The target is a DUF3303 domain-containing protein.

Target sequence: MKWIAFWDMTPTDMDINLEKYKELLAAREKKDPRFPLKPLSDNYAFPGEYRGFILYGDETTDEQLMNIAYHFKDTMNWTFEPIVTAAKTIEAYMKMKK

Starting binder sequence: MLTKEIYVVEKNGTLLVIIMAFDEDTGDLLATGYMRIDDGVVEELFIFDDNGKAILDLRDISLPGDDPLEVFIEILENEVEELES

The predicted pose of the binder on its target:
Amino acid sequence: MKWIAFWDMTPTDMDINLEKYKELLAAREKKDPRFPLKPLSDNYAFPGEYRGFILYGDETTDEQLMNIAYHFKDTMNWTFEPIVTAAKTIEAYMKMKK
Amino acid sequence: MLTKEIYVVEKNGTLLVIIMAFDEDTGDLLATGYMRIDDGVVEELFIFDDNGKAILDLRDISLPGDDPLEVFIEILENEVEELES
Repeated sequence: MKWIAFWDMTPTDMDINLEKYKELLAAREKKDPRFPLKPLSDNYAFPGEYRGFILYGDETTDEQLMNIAYHFKDTMNWTFEPIVTAAKTIEAYMKMKK
Repeated sequence: MLTKEIYVVEKNGTLLVIIMAFDEDTGDLLATGYMRIDDGVVEELFIFDDNGKAILDLRDISLPGDDPLEVFIEILENEVEELES
């Protein structure tokens, strides 16, 4: 199951969350099993806002997602939604549509 | 040439489409598109480059034509072409 993970924060938490993100990256470098080793995508931030998203691949577990949310629990909100691959089905549908 | 991976979430009248565009020969990510449609209205459309920087930011827009997904793919392909030039 693949995931989209949305994050949002208040501007005043930016510096704290950057440090927490550095901790997450360091844990990933050490292959810490509490966290996903490699996201499916980069971290994308919406311009002019303090929110964005990351994609996670099939190797990511529910526990790993919960550990991310807990790592940031007081300073950043995380929402996880399952996503489905639709490349071939959507392309075929578009070709059939009038 | 591009290979595209298309991901969809549909929930409570919201349709979210994410497209990751890759170089077919190298497998490198070239761009990522994000489009959110609420009740048939495109509310957000973003294109991000391979560094995660937003290079297109369109909000509360009316896309031409009957098929916003077709237009979204076209916009993404055009932005990738601009990045490569």

All structures and binding changes here are computed predictions, with no measurement to confirm them.

Q: What does p.Tyr34Phe/p.Ser62Thr in the binder do to complex formation?

A: It is predicted to make little difference, so the starting design remains the reference, the best design so far and the base for the next step. With or without its hydroxyl, the binder's ring at 34, on strand 3, rests against target Phe6, Phe46 and Phe53, which suggests the hydroxyl is dispensable. Binder loop position 62 makes no lasting contact either way.

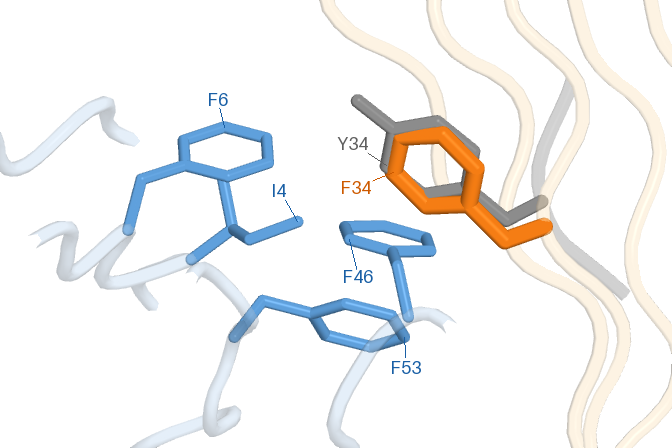
Binder swap p.Tyr34Phe, with the old side chain in gray, the new one in orange, and target Ile4, Phe6, Phe46 and Phe53 in blue. Here and below, any dashes link polar atoms that lie close in one sampled model; the discussion ignores those that don't recur across predictions.

Q: Is binding gained or reduced with p.Leu29Val/p.Glu44Gln?

A: Neither: predicted binding is about the same, and the reference stays. Binder Glu44, on strand 4, forms a salt bridge with target Arg51 but also sits near the negative target Glu49. Neutral glutamine gives up both attraction and repulsion, which may cancel out. Binder residue 29 only grazes target Tyr44 before and after.

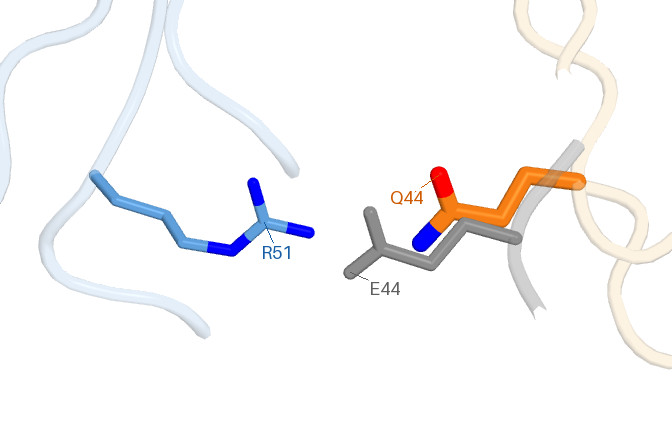
Binder swap p.Glu44Gln beside target Arg51.

Q: Would the binder bind better or worse after p.Ile6Val/p.Glu44Gln/p.Phe48Ile/p.Gly52Pro?

A: Far worse, by prediction, with no reliable placement on the target. In the reference, binder Ile6 makes a backbone hydrogen bond with target Ala86, and binder Phe48 nestles among target Tyr44, Phe46 and Phe53. Losing that ring is a plausible cause, though this step cannot separate the four swaps.

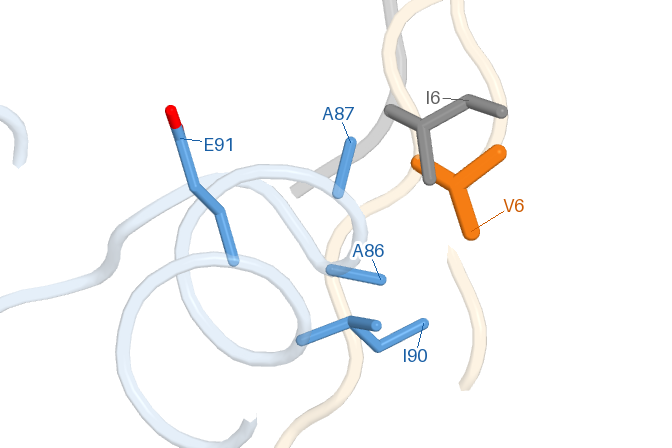
Binder swap p.Ile6Val with target Ala86, Ala87, Ile90 and Glu91.

Q: How does p.Met20Glu/p.Tyr34Phe/p.Ala54Pro/p.Ile61Pro rate as a change to binding?

A: Harmful, the prediction says. Binder Met20, on strand 2, lies against target Leu40, Ser41 and Leu55, while glutamate only skims them, perhaps because a charge suits this largely greasy patch poorly. Binder positions 34 and 54 keep their contacts. Binder Pro61 makes no steady contact, but proline could disturb the strand it sits in.

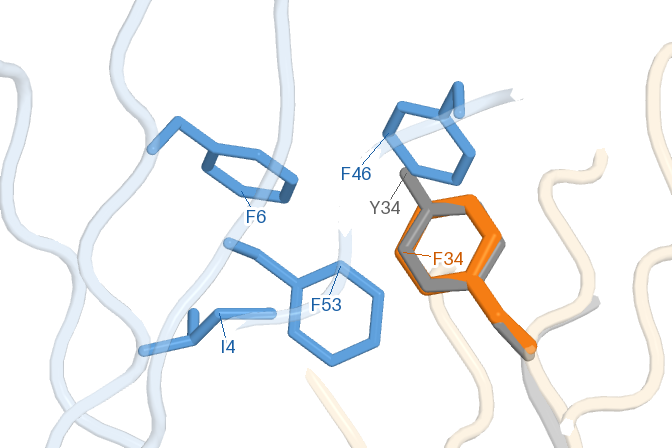
Binder swap p.Tyr34Phe among target Ile4, Phe6, Phe46 and Phe53.

Q: Will p.Lys4Leu/p.Ile18Val/p.Arg36Lys/p.Asp60Asn let the binder engage the target more strongly?

A: Yes, it is predicted to engage more strongly, and all four swaps enter the new reference. The contacts do not readily explain why. Binder Leu4 gains just a light touch on target Ala87, and the smaller Val18 eases away from target Ile4 and Leu55. Binder positions 36 and 60 stay off the interface, while its unchanged Asp57 now meets target Pro47.

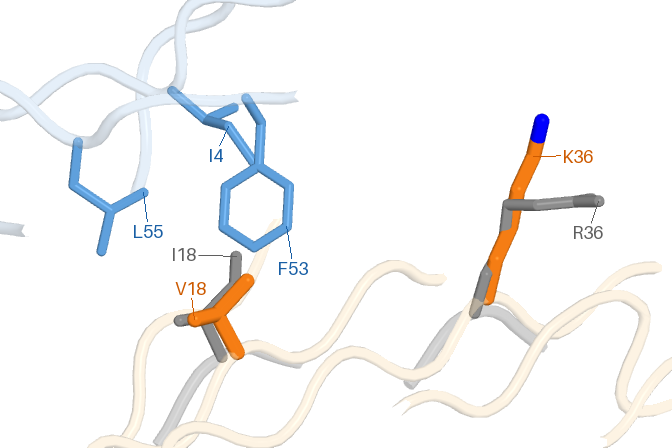
Binder swaps p.Ile18Val/p.Arg36Lys, shown with target Ile4, Phe53 and Leu55.

Q: How does complex formation respond to p.Glu5Thr/p.Tyr7Ile/p.Tyr34Phe/p.Asp67Trp?

A: It is predicted to be strongly disfavoured, and no dependable bound structure emerges. Binder Tyr7, on strand 1, normally spreads across target Lys2, Leu40, Leu55, Ile83 and Thr85, a surface that isoleucine probably cannot span. The other swaps may contribute, including a bulky tryptophan where binder Asp67 brushes target Met94.

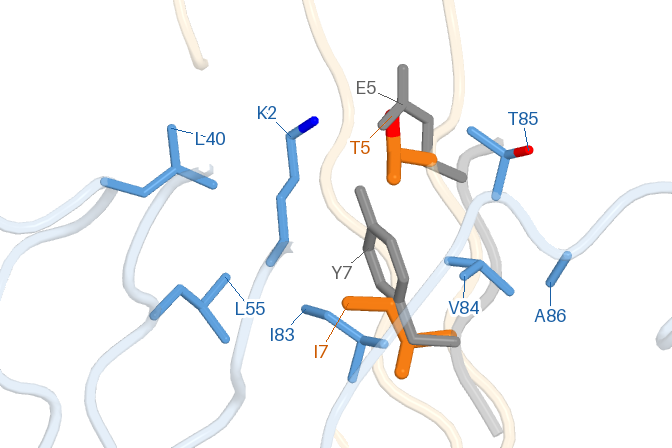
Binder swaps p.Glu5Thr/p.Tyr7Ile with target Lys2, Leu40, Leu55 and Ile83 through Ala86.

Q: Does p.Phe46Met/p.Phe48Asn/p.Asp49Met/p.Arg59His add to binding or reduce it?

A: It sharply reduces predicted binding and leaves the binder's position uncertain. Binder Phe46 and Phe48, neighbours on one face of strand 4, together cover target Tyr44, Phe46, Pro47 and Phe53. Both rings go, as does binder Arg59, the salt-bridge partner of target Glu49. Any of these losses could matter.

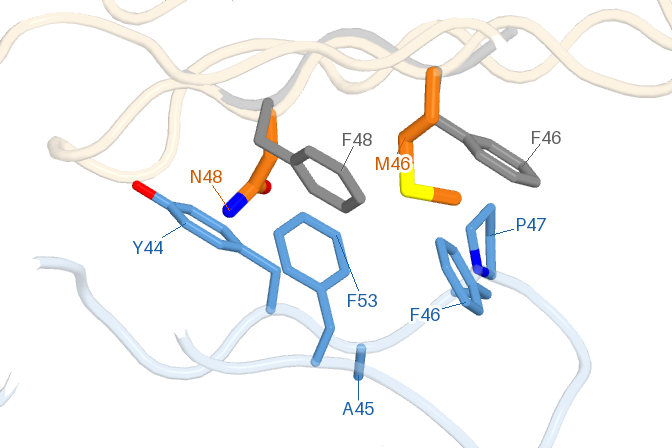
Binder swaps p.Phe46Met/p.Phe48Asn overlaid on the reference pose, with target Tyr44, Ala45, Phe46, Pro47 and Phe53.

Q: Is binding better or worse after p.Tyr34Phe/p.Asp39Tyr/p.Arg59Lys/p.Asp67Leu?

A: Much worse, as computed, with no trustworthy arrangement to inspect. In the reference, binder Arg59 on strand 5 pairs with target Glu49 and hydrogen-bonds to the backbone of target Pro47. Lysine keeps the charge but may lack the reach. Replacing two of the binder's peripheral loop aspartates with hydrophobic residues could also be responsible.

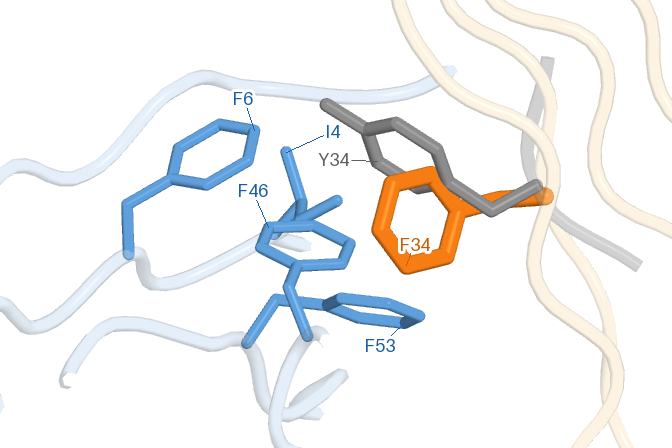
Binder swap p.Tyr34Phe overlaid on the reference pose, with target Ile4, Phe6, Phe46 and Phe53.

Q: What is the verdict on p.Tyr34Leu/p.Glu44Lys/p.Asp49Ser/p.Asp57Thr?

A: It is expected to harm binding. Binder Leu34 still reaches target Phe6 and Phe53 but loses target Phe46, suggesting that a ring fills this site better. Binder Lys44 touches target Phe46 and bridges to target Glu49, yet now faces the positive target Arg51, trading one repulsion for another. Binder Tyr7 also slips off target Leu40 and Leu55.

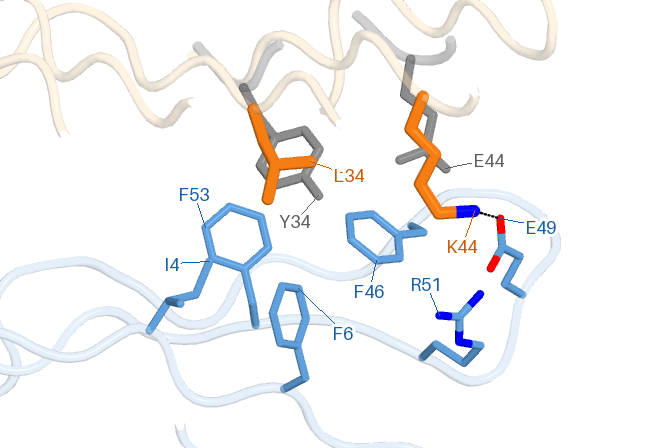
Binder swaps p.Tyr34Leu/p.Glu44Lys with target Phe6, Phe46, Glu49, Arg51 and Phe53.

Q: Does p.Leu29Gly/p.Phe48Glu give the binder a stronger hold?

A: No, the modelled hold is far weaker, and the binder finds no convincing seat. Its Leu29 has only a glancing contact with target Tyr44, so suspicion falls on Glu48, which brings a charge to the aromatic patch of target Tyr44, Phe46 and Phe53. Glycine might also loosen the binder's loop.

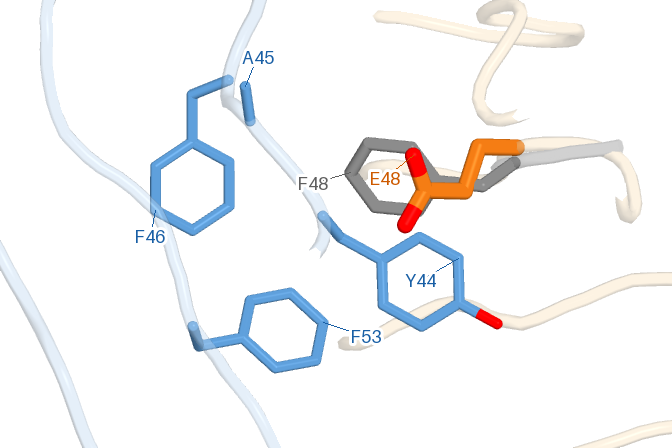
Binder swap p.Phe48Glu overlaid on the reference pose, with target Tyr44, Ala45, Phe46 and Phe53.

Q: What effect does p.Tyr7Ile/p.Phe48Ile/p.Asp57Val/p.Leu69Asp have on complex formation?

A: The complex is predicted to be heavily disfavoured, its geometry unresolved. The binder loses the broadly contacting rings at 7 and 48, and its helix gains a charge where Leu69 leans on target Met94. Hydrophobic contact probably suffers in several places at once.

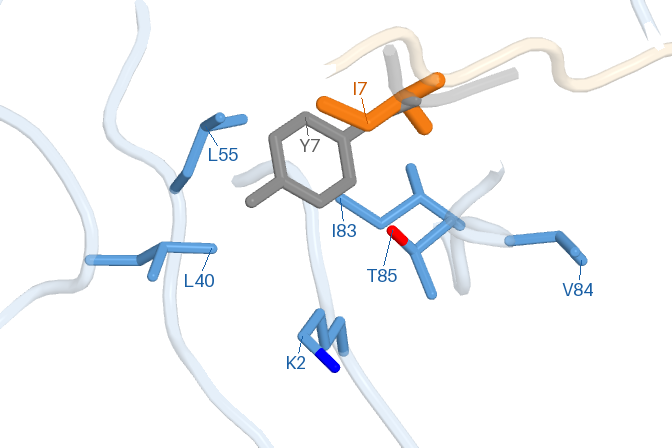
Binder swap p.Tyr7Ile overlaid on the reference pose, with target Lys2, Leu40, Leu55 and Ile83 through Thr85.

Q: Is binding gained or reduced with p.Val9Ala/p.Phe46Tyr?

A: Gained, according to the prediction, and both swaps join the reference. Binder Val9 sits against target Ile83, whereas alanine only brushes it and target Pro82. Binder Tyr46 keeps the ring's contacts with target Phe46 and Pro47, and its hydroxyl may suit the charged surface nearby. Still, no new hydrogen bond appears and binder Arg59 loses its bond to the target backbone, so the contacts leave the gain unexplained.

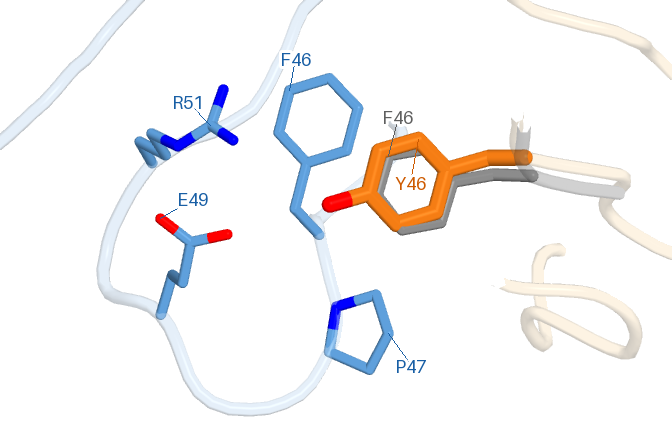
Binder swap p.Phe46Tyr with target Phe46, Pro47, Glu49 and Arg51.

Q: Would the binder do better or worse with p.Glu5Asp/p.Ile6Asp/p.Val8Leu/p.Arg59Glu?

A: Far worse in the computation, which cannot place it with confidence. Binder Ile6 and Val8 pair backbone to backbone with target Ala86 and Val84. Aspartate is a poor strand former and may unsettle that pairing, besides removing a greasy contact with target Ile90. Binder Glu59 would also repel target Glu49, which arginine attracts.

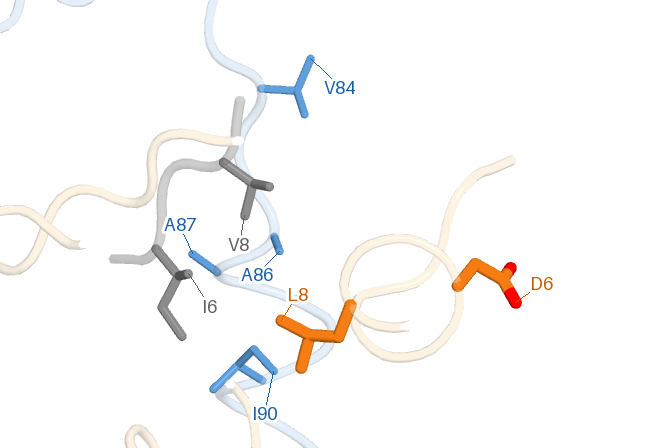
Binder swaps p.Ile6Asp/p.Val8Leu overlaid on the reference pose, with target Val84, Ala86, Ala87 and Ile90.

Q: How does p.Leu29His/p.Tyr46His/p.Phe48Leu/p.Glu74Asn rate for binding?

A: Very harmful, by prediction. Binder His46 and Leu48 both still touch target Phe46, but the first loses target Pro47 and the second loses target Tyr44 and Phe53. Binder Asn74 drops a faint contact with target Lys97. Binder His29 gains packing and a hydrogen bond with target Tyr44, apparently too little to offset the thinner coverage of the aromatic patch.

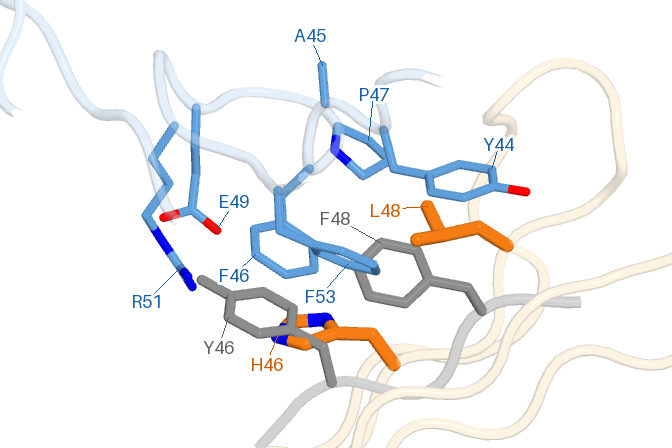
Binder swaps p.Tyr46His/p.Phe48Leu with target Tyr44, Phe46, Pro47 and Phe53.

Q: Will the binder engage more strongly with p.Met1Gly/p.Glu70Asp?

A: No, it is expected to engage about as strongly, and the reference is kept. Binder Met1 and Glu70 scarcely reach target Lys98 and Lys97, respectively, and their shorter replacements make no steady contact. These fringe contacts seem to count for little.

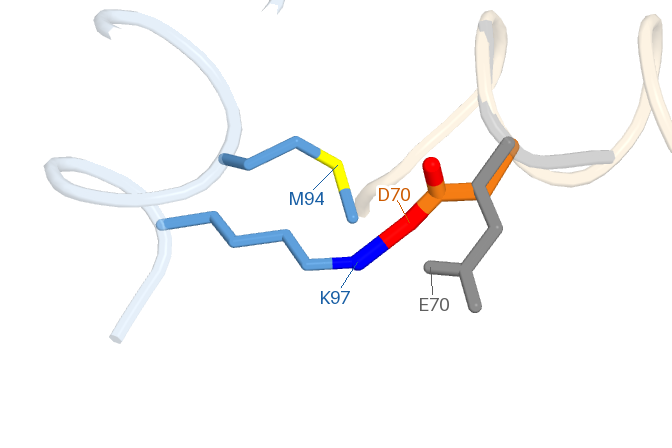
Binder swap p.Glu70Asp near target Met94 and Lys97, with the reference binder overlaid on the new pose.

Q: What happens to complex formation with p.Val8Leu/p.Thr32Trp/p.Phe48Met/p.Glu70Val?

A: It is predicted to be much less favourable, with no clear binding mode. Binder Thr32, on strand 3, tucks against target Tyr44 and hydrogen-bonds to it, a fit that tryptophan may be too large to keep. Binder Met48 is greasy but has no flat ring, and Leu8 favours a strand less than valine does. Their shares of the loss are unknown.

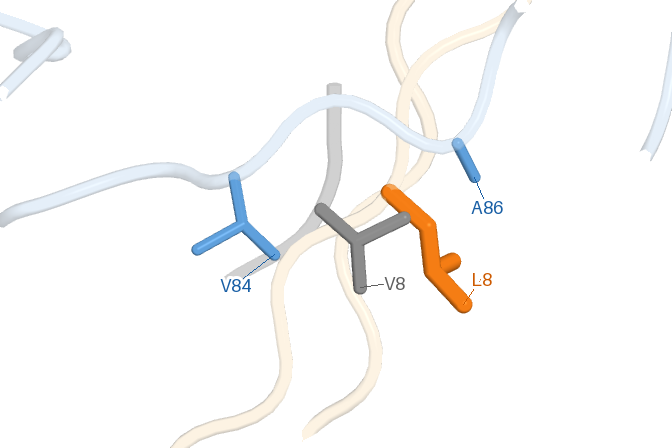
Binder swap p.Val8Leu overlaid on the reference pose, with target Val84 and Ala86.

Q: Does binding rise or fall with p.Leu4Ala/p.Met20Ile/p.Asp57Asn/p.Ile73Ser?

A: Predicted binding falls. Binder Met20 presses on target Ser41, which the branched isoleucine only grazes. Shrinking binder Leu4 and Ile73 removes light contacts with target Ile90 and, for the latter, target Met94. Binder position 57 stays in faint touch with target Pro47. Several small packing losses may be adding up.

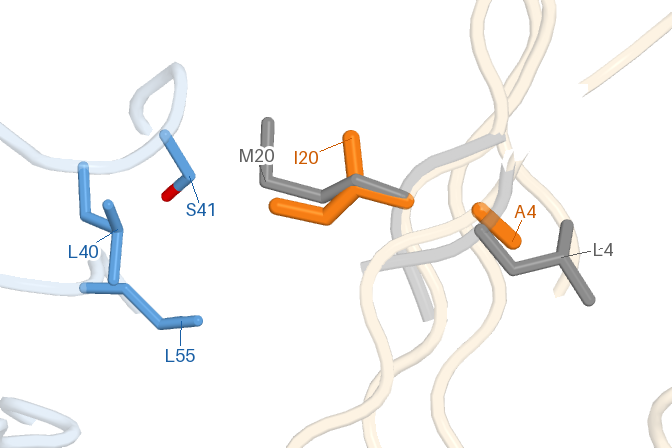
Binder swaps p.Leu4Ala/p.Met20Ile with target Leu40, Ser41 and Leu55, the reference binder overlaid on the new pose.

Q: Would binding be better or worse after p.Val8Ala/p.Thr32Ser/p.Tyr46Phe/p.Phe48Leu?

A: Much worse, as modelled, and the complex is too uncertain to read. Binder Phe46 simply restores the starting residue, while Leu48 repeats a swap already seen to cover less of the aromatic patch. Trimming binder Val8 and Thr32 may also weaken the strands that meet target Val84 and Tyr44.

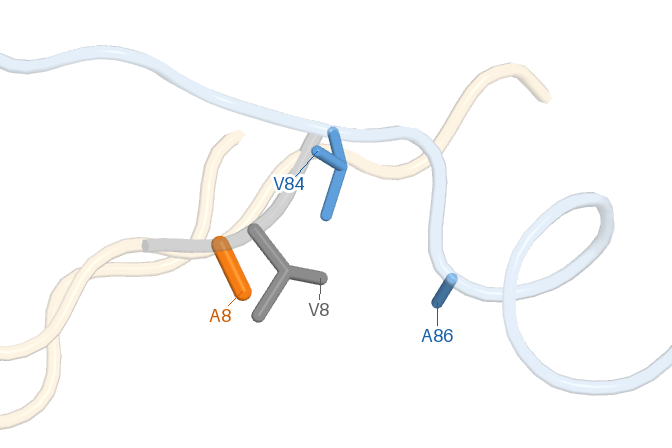
Binder swap p.Val8Ala beside target Val84 and Ala86.

Q: How should p.Glu5Leu/p.Val8Ile/p.Tyr34Lys/p.Asp50Ser be rated?

A: As very harmful to predicted binding, with no credible docked structure. The likeliest cause is binder Lys34, which puts a charge where a ring meets target Phe6, Phe46 and Phe53. Binder Glu5 and Asp50 have little contact to lose, but the swap at Val8, opposite target Val84, cannot be ruled out.

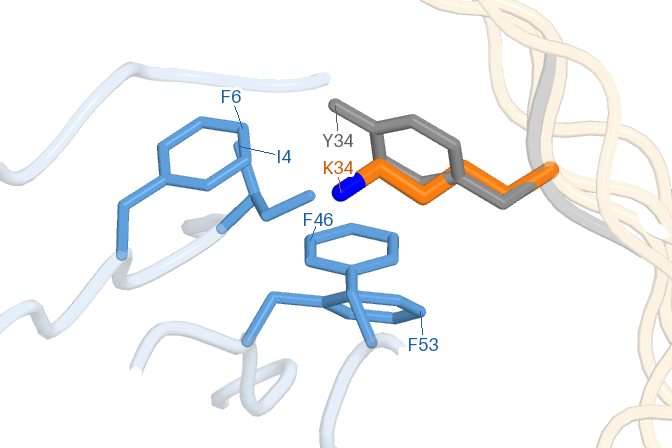
Binder swap p.Tyr34Lys overlaid on the reference pose, with target Ile4, Phe6, Phe46 and Phe53.

The best design overall carries p.Lys4Leu/p.Val9Ala/p.Ile18Val/p.Arg36Lys/p.Phe46Tyr/p.Asp60Asn and is predicted to bind better than the starting design.

Final binder sequence: MLTLEIYVAEKNGTLLVVIMAFDEDTGDLLATGYMKIDDGVVEELYIFDDNGKAILDLRNISLPGDDPLEVFIEILENEVEELES

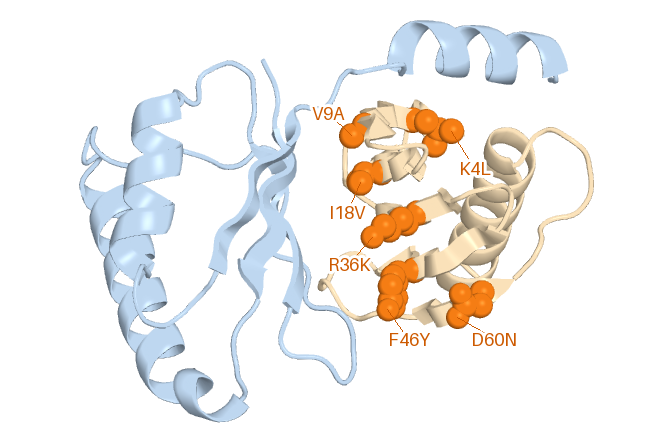
The whole final complex, with the target in pale blue, the binder in pale orange and side chains that differ from the start as orange spheres.

For this target, the predictions favour a binder that meets rings with rings. Binder positions 34, 46 and 48 cover target Phe6, Tyr44, Phe46, Pro47 and Phe53. Tyrosine or phenylalanine serves at 34 and 46, with tyrosine at both in the best design. Phenylalanine is preferred at 48: every step that replaces it fares far worse, although always alongside other swaps. Nearby, the binder's compact Thr32 supplies a hydrogen bond to target Tyr44.

They also favour keeping binder Ile6, Tyr7 and Val8, where two branched, strand-forming residues pair with the backbone of target Ala86 and Val84 and a broad ring lies between them. Hydrophobic binder residues Leu16, Val18, Met20 and Leu69 fill out the packing, and its positive Lys11 and Arg59 pair with target Glu81 and Glu49. Binder position 44, near both a positive and a negative target charge, accepts glutamate or glutamine.

The swaps to avoid, on these predictions, are charges at binder positions 6, 20, 34, 48 and 69, non-aromatic stand-ins for the interface rings, and replacements for Arg59. Because the swaps come in groups, each of these is an inference from the pattern. Both predicted gains keep the interface rings aromatic and make modest changes around them.